The target was the small ribosomal subunit protein uS19, which belongs to the ribosome's small subunit.

Target sequence: MSRSVSKGPFVDLHLVNKVLSARQNNDKKPIKTWSRRSTILPDFIGLTISVHNGRQHVPVFVTENMVGHKLGEFSHTRTFKGHAGDKKAAGSKR

The starting design was a 63-residue minibinder.

Starting binder: GEERRRRIYEFYAEMRERIAKRGGRISEEELERLVDRVARKYGLEEWREDALELFRAIIRRNQ

A model of the two together, with the target as the first chain:
Amino acid sequence: MSRSVSKGPFVDLHLVNKVLSARQNNDKKPIKTWSRRSTILPDFIGLTISVHNGRQHVPVFVTENMVGHKLGEFSHTRTFKGHAGDKKAAGSKR
Amino acid sequence: GEERRRRIYEFYAEMRERIAKRGGRISEEELERLVDRVARKYGLEEWREDALELFRAIIRRNQ
Repeated sequence: MSRSVSKGPFVDLHLVNKVLSARQNNDKKPIKTWSRRSTILPDFIGLTISVHNGRQHVPVFVTENMVGHKLGEFSHTRTFKGHAGDKKAAGSKR
Repeated sequence: GEERRRRIYEFYAEMRERIAKRGGRISEEELERLVDRVARKYGLEEWREDALELFRAIIRRNQ
């Protein structure tokens, strides 16, 4: 259920359906999704959602303080923790 | 921001509570009125259509 942008908080209904099914069945298996744009809802708390970052699904355990954030904020796209984050291309904003 | 995230949480929580008080059965017209009222309360009117689709899906699964 994807609509034009700019319509307030986005949530992918396919993801919501998976979350609701997991809660109903008390299923702790990680839920795979590609929907980095989806807003985290209270029903997601306590589940692990594996969010694709362009290379692989990154498991994200959802806690209460994550509600209202986008899933993509927690599925980092960095290649490895590391050293690439300092003075590279991003610093040319100034 | 943090304020918008809190409003999303409260909107969602209130909607789920009100739907639960009706035993999970609510007419489409009643749902539209409820979403309009609660979204206005929390300043999330721009989410109206997405919220309707979300809560329709929630209600359908609880039936």

Helices 1 and 3 of the binder did the work. On helix 1, R5 reached the target's G68 and H69, I8 sat against P9, Y9 hydrogen-bonded to E64, and Y12 covered L41 and P42 while hydrogen-bonding to D43. R16 formed a salt bridge with D43 but also sat near R23, another positive charge. On helix 3, E46 and W47 lay over the K7–P9 loop, while E53, L54, I58 and R61 ran along the target helix from L13 to S21. All of this is modelled: the structures and every binding effect below were computed, and nothing was measured.

### Design 1: E46→Q + W47→N

The predicted effect of E46→Q + W47→N on affinity was detrimental, so the template stayed as it was. Both residues are at the start of the binder's helix 3. E46 had rested on the target's K7 and G8, and W47 had covered P9 and hydrogen-bonded to its backbone. The model could not place either new side chain with confidence. A likely reason is the loss of a large aromatic surface at 47, though the pair was never split.

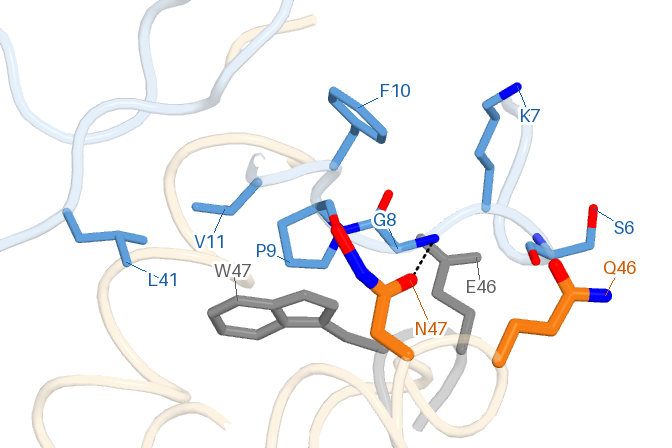
Close-up of E46→Q and W47→N near target residues K7, G8, P9 and F10, with old side chains in gray, new ones in orange and the target in blue. Dashes in these pictures mark polar contacts in a single prediction; some don't hold up in repeat predictions, and the text doesn't count them.

### Design 2: E53→V + L54→Q

The predicted outcome of E53→V + L54→Q was a loss of binding to the target, and neither substitution was kept. On helix 3, E53 had lain against the target's L13, and L54 had filled the space between V16 and L41. Neither replacement could be placed reliably. Putting polar glutamine where leucine had met two greasy residues probably hurt, but the contribution of E53→V is unknown.

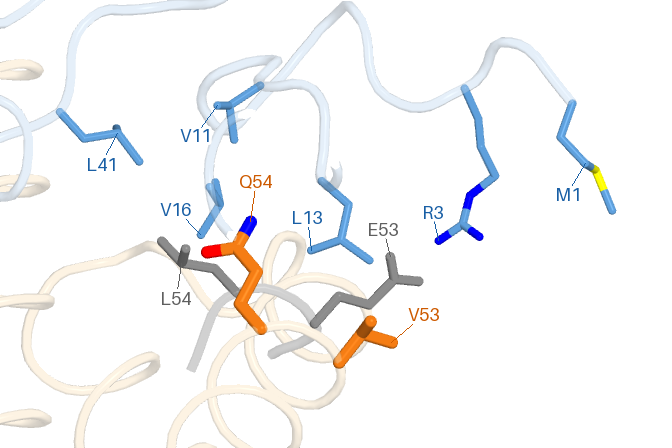
Close-up of E53→V and L54→Q near target residues L13, V16 and L41.

### Design 3: R5→L + R16→Y + E46→M

For R5→L + R16→Y + E46→M, the predicted effect was unfavorable for binding, and the template was unchanged. All three substitutions removed a charge. In the template, R5 hydrogen-bonded to the target's H69, R16 paired with D43, and E46 sat beside K7. No trustworthy contacts were modelled for the new side chains. Losing charged partners is a plausible cause, but this design can't say which loss mattered.

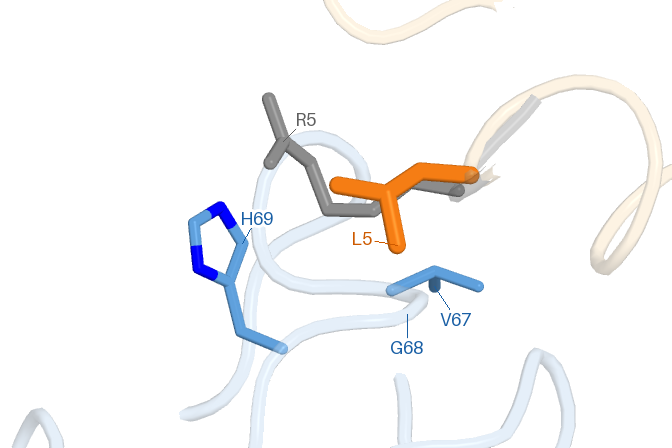
Close-up of R5→L, laid onto the template's pose, near target residues V67, G68 and H69.

### Design 4: R5→L + Y12→F

Carrying R5→L + Y12→F, the binder was probably weaker than the template, which therefore stood. Both positions are on helix 1. R5 had touched the target's G68 and H69, and Y12 had packed on L41, P42 and D43 with a hydrogen bond to D43. Phenylalanine keeps the ring but has no hydroxyl, and leucine can't hydrogen-bond through its side chain. Either loss could be to blame, and the new contacts were too uncertain to help.

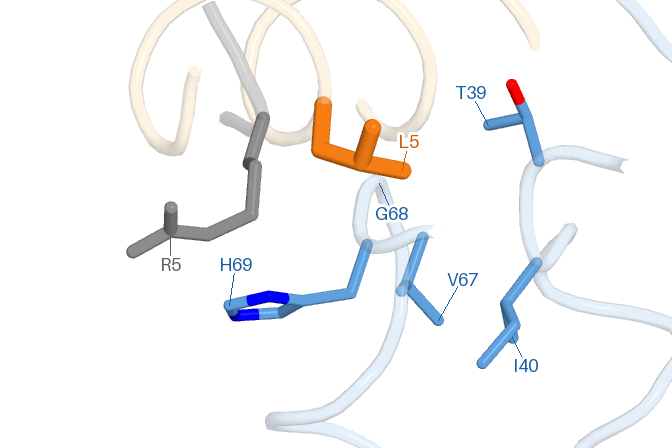
Close-up of R5→L, laid onto the template's pose, near target residues V67, G68 and H69.

### Design 5: Y12→F + L54→I + N62→A

The predicted effect of Y12→F + L54→I + N62→A on affinity was beneficial, and all three substitutions were carried forward. F12 still covered the target's L41 and P42 but gave up D43. I54 kept L41 and lost V16. Position 62, near the end of helix 3, had no steady contact before or after, and I8 also let go of P9. With contacts lost overall, the interface doesn't explain the gain. It does suggest that the tyrosine hydroxyl at 12 was dispensable in this combination.

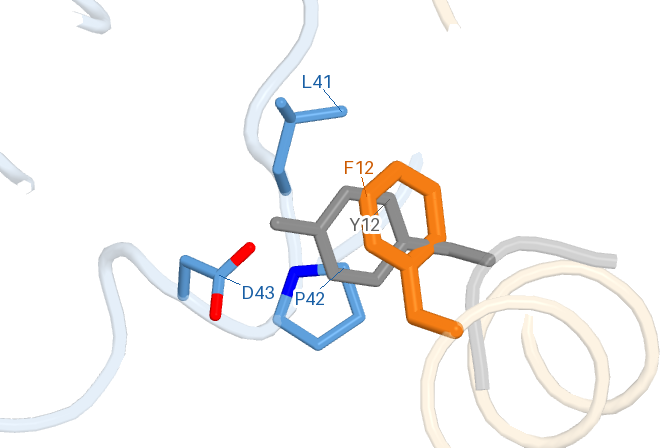
Close-up of Y12→F near target residues L41, P42 and D43.

### Design 6: R4→Y + Y9→I

The predicted outcome of R4→Y + Y9→I was a gain in binding to the target, and both became part of the template. On helix 1, R4 had only grazed the target's P9, and Y4 made similarly slight contact with G68. Y9 had packed on I45, E64 and V67 and hydrogen-bonded to E64. I9 kept E64 and V67 without the hydrogen bond. A compact greasy side chain may suit V67 well, but the two substitutions were not tested apart.

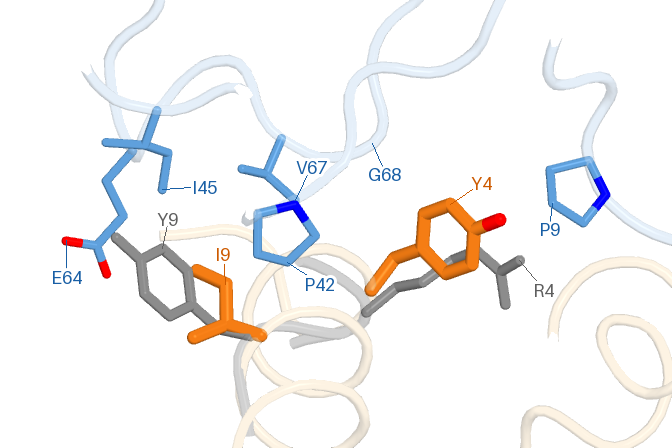
Close-up of R4→Y and Y9→I near target residues P9, I45, E64, V67 and G68.

### Design 7: Y4→T + I8→V + I9→M

For Y4→T + I8→V + I9→M, the predicted effect was strongly unfavorable for binding, and none of the three was kept. T4 only brushed the target's P9. I8 had been packed on P42 and V67, whereas V8 just skimmed P9 and P42. M9 held E64 and V67 and added P42, and I54 picked up V11. The smaller side chains at 4 and 8 probably left the helix 1 contact thinner, although the drop can't be assigned to either.

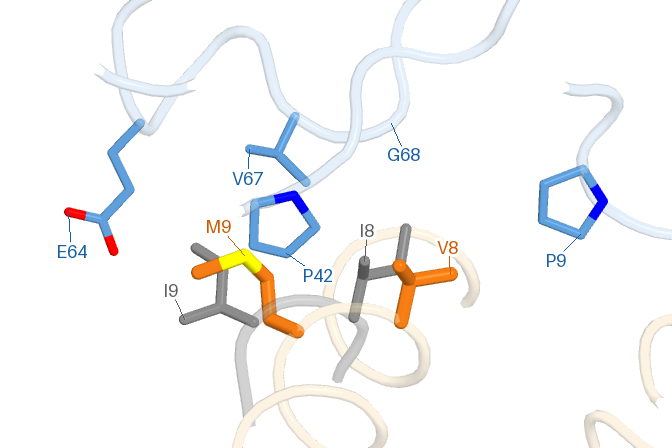
Close-up of I8→V and I9→M near target residues P9, P42, E64 and V67.

### Design 8: I8→L

Carrying I8→L, the binder was probably stronger than the template, and L8 was carried forward. This was a single substitution, so the predicted gain belongs to it. I8 had packed on the target's P42 and V67. L8 kept both and added P9 and L41. Leucine is the same size as isoleucine but branches farther out, which may let it reach more of this greasy patch. Elsewhere, F12 regained D43, E46 met K7 and W47 met G8, while I54 lost L41.

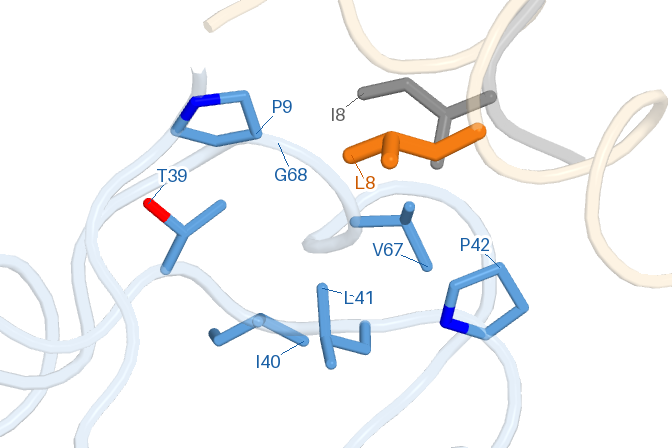
Close-up of I8→L near target residues P9, L41, P42 and V67.

### Design 9: R5→L

The predicted effect of R5→L on affinity was strongly detrimental, and R5 stayed in the template. Here the substitution was alone, so the drop is its own. R5, on helix 1, was packed on the target's N65 and V67, and the model gave no dependable placement for L5. Leucine is shorter and uncharged, so it probably can't replace arginine's long, polar reach beside N65.

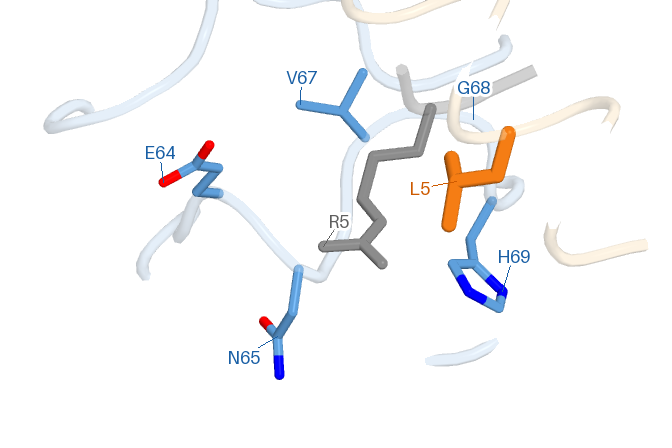
Close-up of R5→L near target residues E64, N65, V67 and G68.

### Design 10: G1→L + E53→K + A57→G

The predicted outcome of G1→L + E53→K + A57→G was a large loss of binding to the target, so the template did not change. All three template residues made only light contact: G1 with V67, G68 and H69, E53 with L13, and A57 with N17 and L20. None of the replacements could be modelled confidently. One possible factor is glycine at 57, which tends to loosen a helix, but the contacts don't single out a culprit.

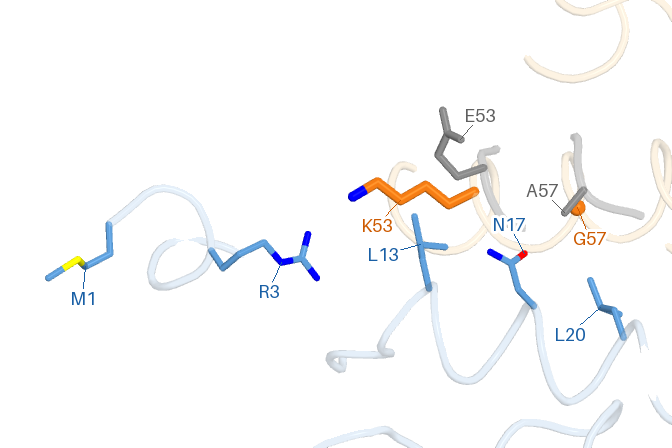
Close-up of E53→K and A57→G near target residues L13, N17 and L20.

### Design 11: R16→H + E53→Q

For R16→H + E53→Q, the predicted effect was favorable for binding, and both substitutions joined the template. R16, on helix 1, had a salt bridge to the target's D43 but sat close to the like-charged R23. H16 kept a hydrogen bond to D43, probably with less repulsion, since histidine is often neutral. On helix 3, Q53 packed on L13, which E53 had only grazed. Y4 moved from P9 to G68, W47 gained T39 and I54 gained V11, while L8 lost P9 and L41. The two substitutions share the credit.

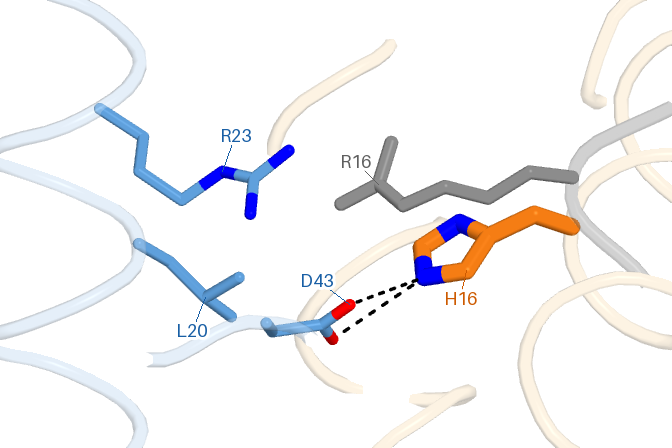
Close-up of R16→H near target residues L20, R23 and D43.

### Design 12: E49→D

Carrying E49→D, the binder was probably much weaker than the template, which kept E49. This helix 3 residue had no steady target contact in either version. Even so, Y4 swapped G68 for P9, W47 let go of T39 and I54 let go of V11. Aspartate is one carbon shorter and generally less at home within a helix, so an indirect effect is possible. The contacts alone don't explain so large a drop.

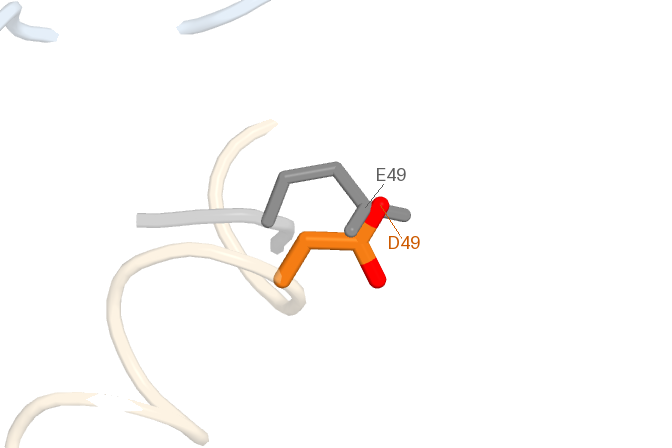
Close-up of E49→D, with no target residue close enough to be drawn.

### Design 13: R7→G + E17→R

The predicted effect of R7→G + E17→R on affinity was detrimental, and neither was kept. Both helix 1 positions lacked steady target contact before and after. Y4 gained P9, L8 gained P42 and F12 gained D43, while W47 lost T39. That is more contact gained than lost, so the interface doesn't account for the result. Glycine's flexibility within helix 1 may have contributed.

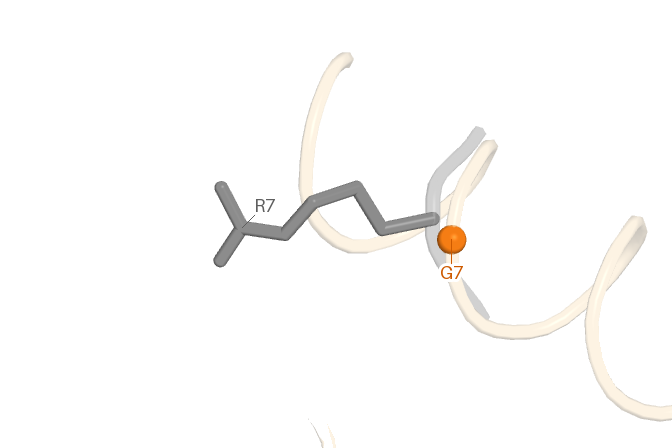
Close-up of R7→G, with no target residue close enough to be drawn.

### Design 14: Y4→W + L8→E + D50→N

The predicted outcome of Y4→W + L8→E + D50→N was a large loss of binding to the target, and the template stood. Y4 had packed on the target's G68 and L8 on V67. D50, on helix 3, had packed on P9 and F10 and hydrogen-bonded to the backbone of F10 and V11. No new side chain was placed with confidence. A charged glutamate facing greasy V67 is a likely problem, but the other two changes may have added to it.

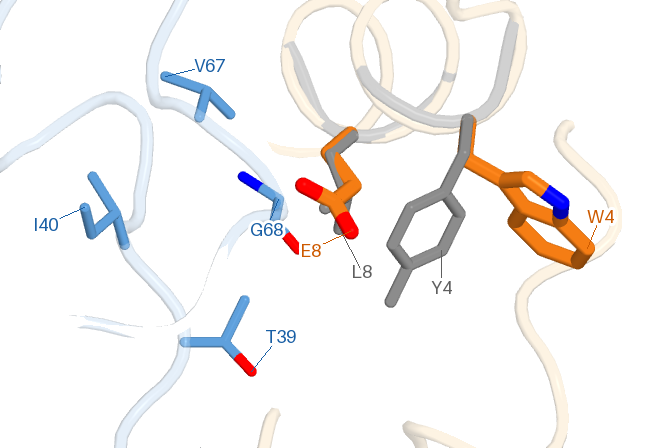
Close-up of Y4→W and L8→E, laid onto the template's pose, near target residues V67 and G68.

### Design 15: I9→T + A57→S + R61→Q

For I9→T + A57→S + R61→Q, the predicted effect was strongly unfavorable for binding, so all three were dropped. T9 gave up E64 for faint contact with P42 and V67. S57 gained a hydrogen bond to the target's N17. R61, near the end of helix 3, had used its side chain to hydrogen-bond to S21, Q24 and the backbone of N17. Q61 kept only a side-chain bond to the backbone of S21, plus its own backbone bond to Q24. The shorter, uncharged side chain probably cost more than S57 returned.

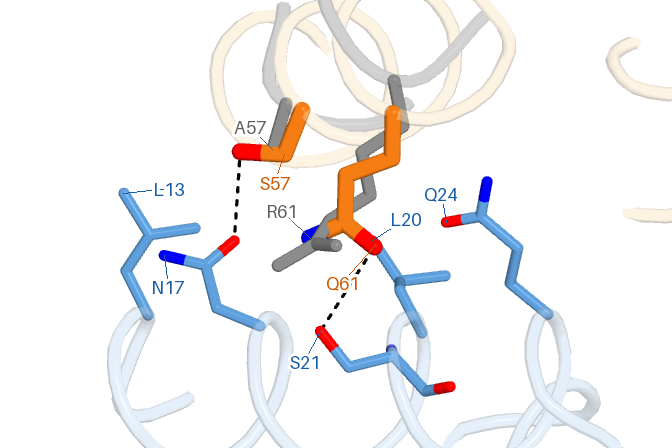
Close-up of A57→S and R61→Q near target residues N17, L20, S21 and Q24.

### Design 16: I9→Y + I58→Y + R61→H

Carrying I9→Y + I58→Y + R61→H, the binder was probably much weaker than the template, which was retained. Y9 spread over the target's P42, I45, E64 and V67, and Y58 kept L20 while adding a hydrogen bond to D43. H61 held L20 and Q24 but lost S21 and the backbone of N17. Added contact did not bring a predicted gain. Bulk at 9 and 58 may have strained the fit, though the contacts don't show this.

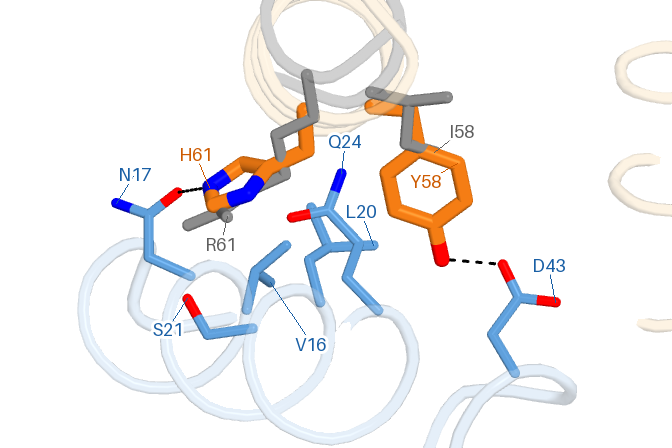
Close-up of I58→Y and R61→H near target residues N17, L20, S21, Q24 and D43.

### Design 17: E28→D

The predicted effect of E28→D on affinity was strongly detrimental, and E28 stayed. This residue is on helix 2, away from the target, with no steady contact in either version. The only listed change at the interface was I54 losing V11. As it was a single substitution, the predicted drop is its own, but that one lost contact hardly explains the size.

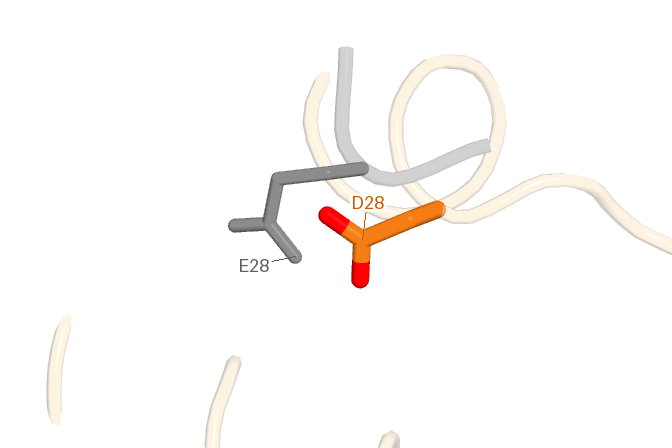
Close-up of E28→D, with no target residue close enough to be drawn.

### Design 18: R5→K + R61→Y

The predicted outcome of R5→K + R61→Y was a large loss of binding to the target, and neither was adopted. K5 kept R5's contacts with the target's N65 and V67. Y61 packed on N17, L20, S21 and Q24 and kept its backbone bond to Q24, but the side-chain hydrogen bonds of R61 were gone. That loss is the likelier reason, though R5→K can't be cleared. Y4 also traded G68 for P9, and L8 lost V67.

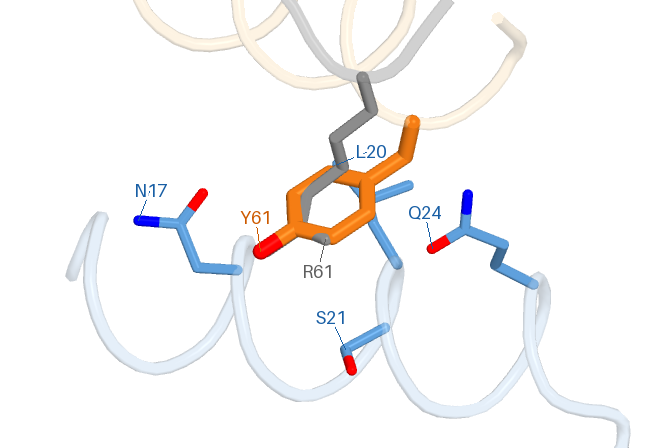
Close-up of R61→Y near target residues N17, L20, S21 and Q24.

### Where it ended up

The best design overall was the template from Design 11, predicted to be far better than the start. It carried R4→Y, I8→L, Y9→I, Y12→F, R16→H, E53→Q, L54→I and N62→A.

Final binder: GEEYRRRLIEFFAEMHERIAKRGGRISEEELERLVDRVARKYGLEEWREDALQIFRAIIRRAQ

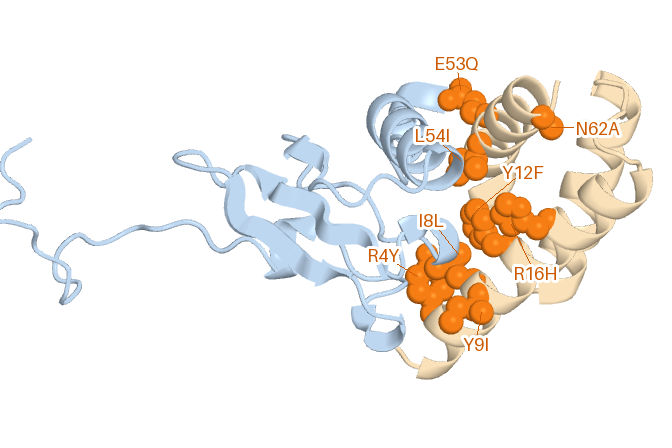
The whole final complex, with the target in pale blue, the binder in pale orange and the side chains that differ from the start shown as orange spheres.

### What this target wants from a binder

The predictions favor a greasy stripe on helix 1 with polar residues at chosen points. Position 8 faces V67 and is best served by leucine, the clearest gain from a single substitution. Isoleucine at 9 and phenylalanine at 12 came in with winning combinations, beside E64 and over L41 and P42. Position 5 favors arginine near N65 and V67: leucine failed there alone, and lysine fared badly alongside another change. At 16, histidine answers D43 without a full-time positive charge near R23, though it was tested only with E53→Q.

On helix 3, the predictions favor keeping E46 near K7, W47 over F10, T39 and L41, and D50 at the backbone of F10 and V11. Each was replaced only in losing combinations, so their separate worth is unproven. Glutamine at 53 suits L13, and isoleucine at 54 suits V11 and V16. R61 looks valuable for its hydrogen bonds around N17, S21 and Q24, since glutamine, histidine and tyrosine all came with large predicted losses, always in company.

What to avoid, on these predictions, is charge facing V67, lost polar reach at 5 and 61, and the assumption that more contact means better binding. Residues that never touch the target deserve care too: shortening glutamate to aspartate at 28 or 49 was predicted to be costly, for reasons the contacts don't reveal.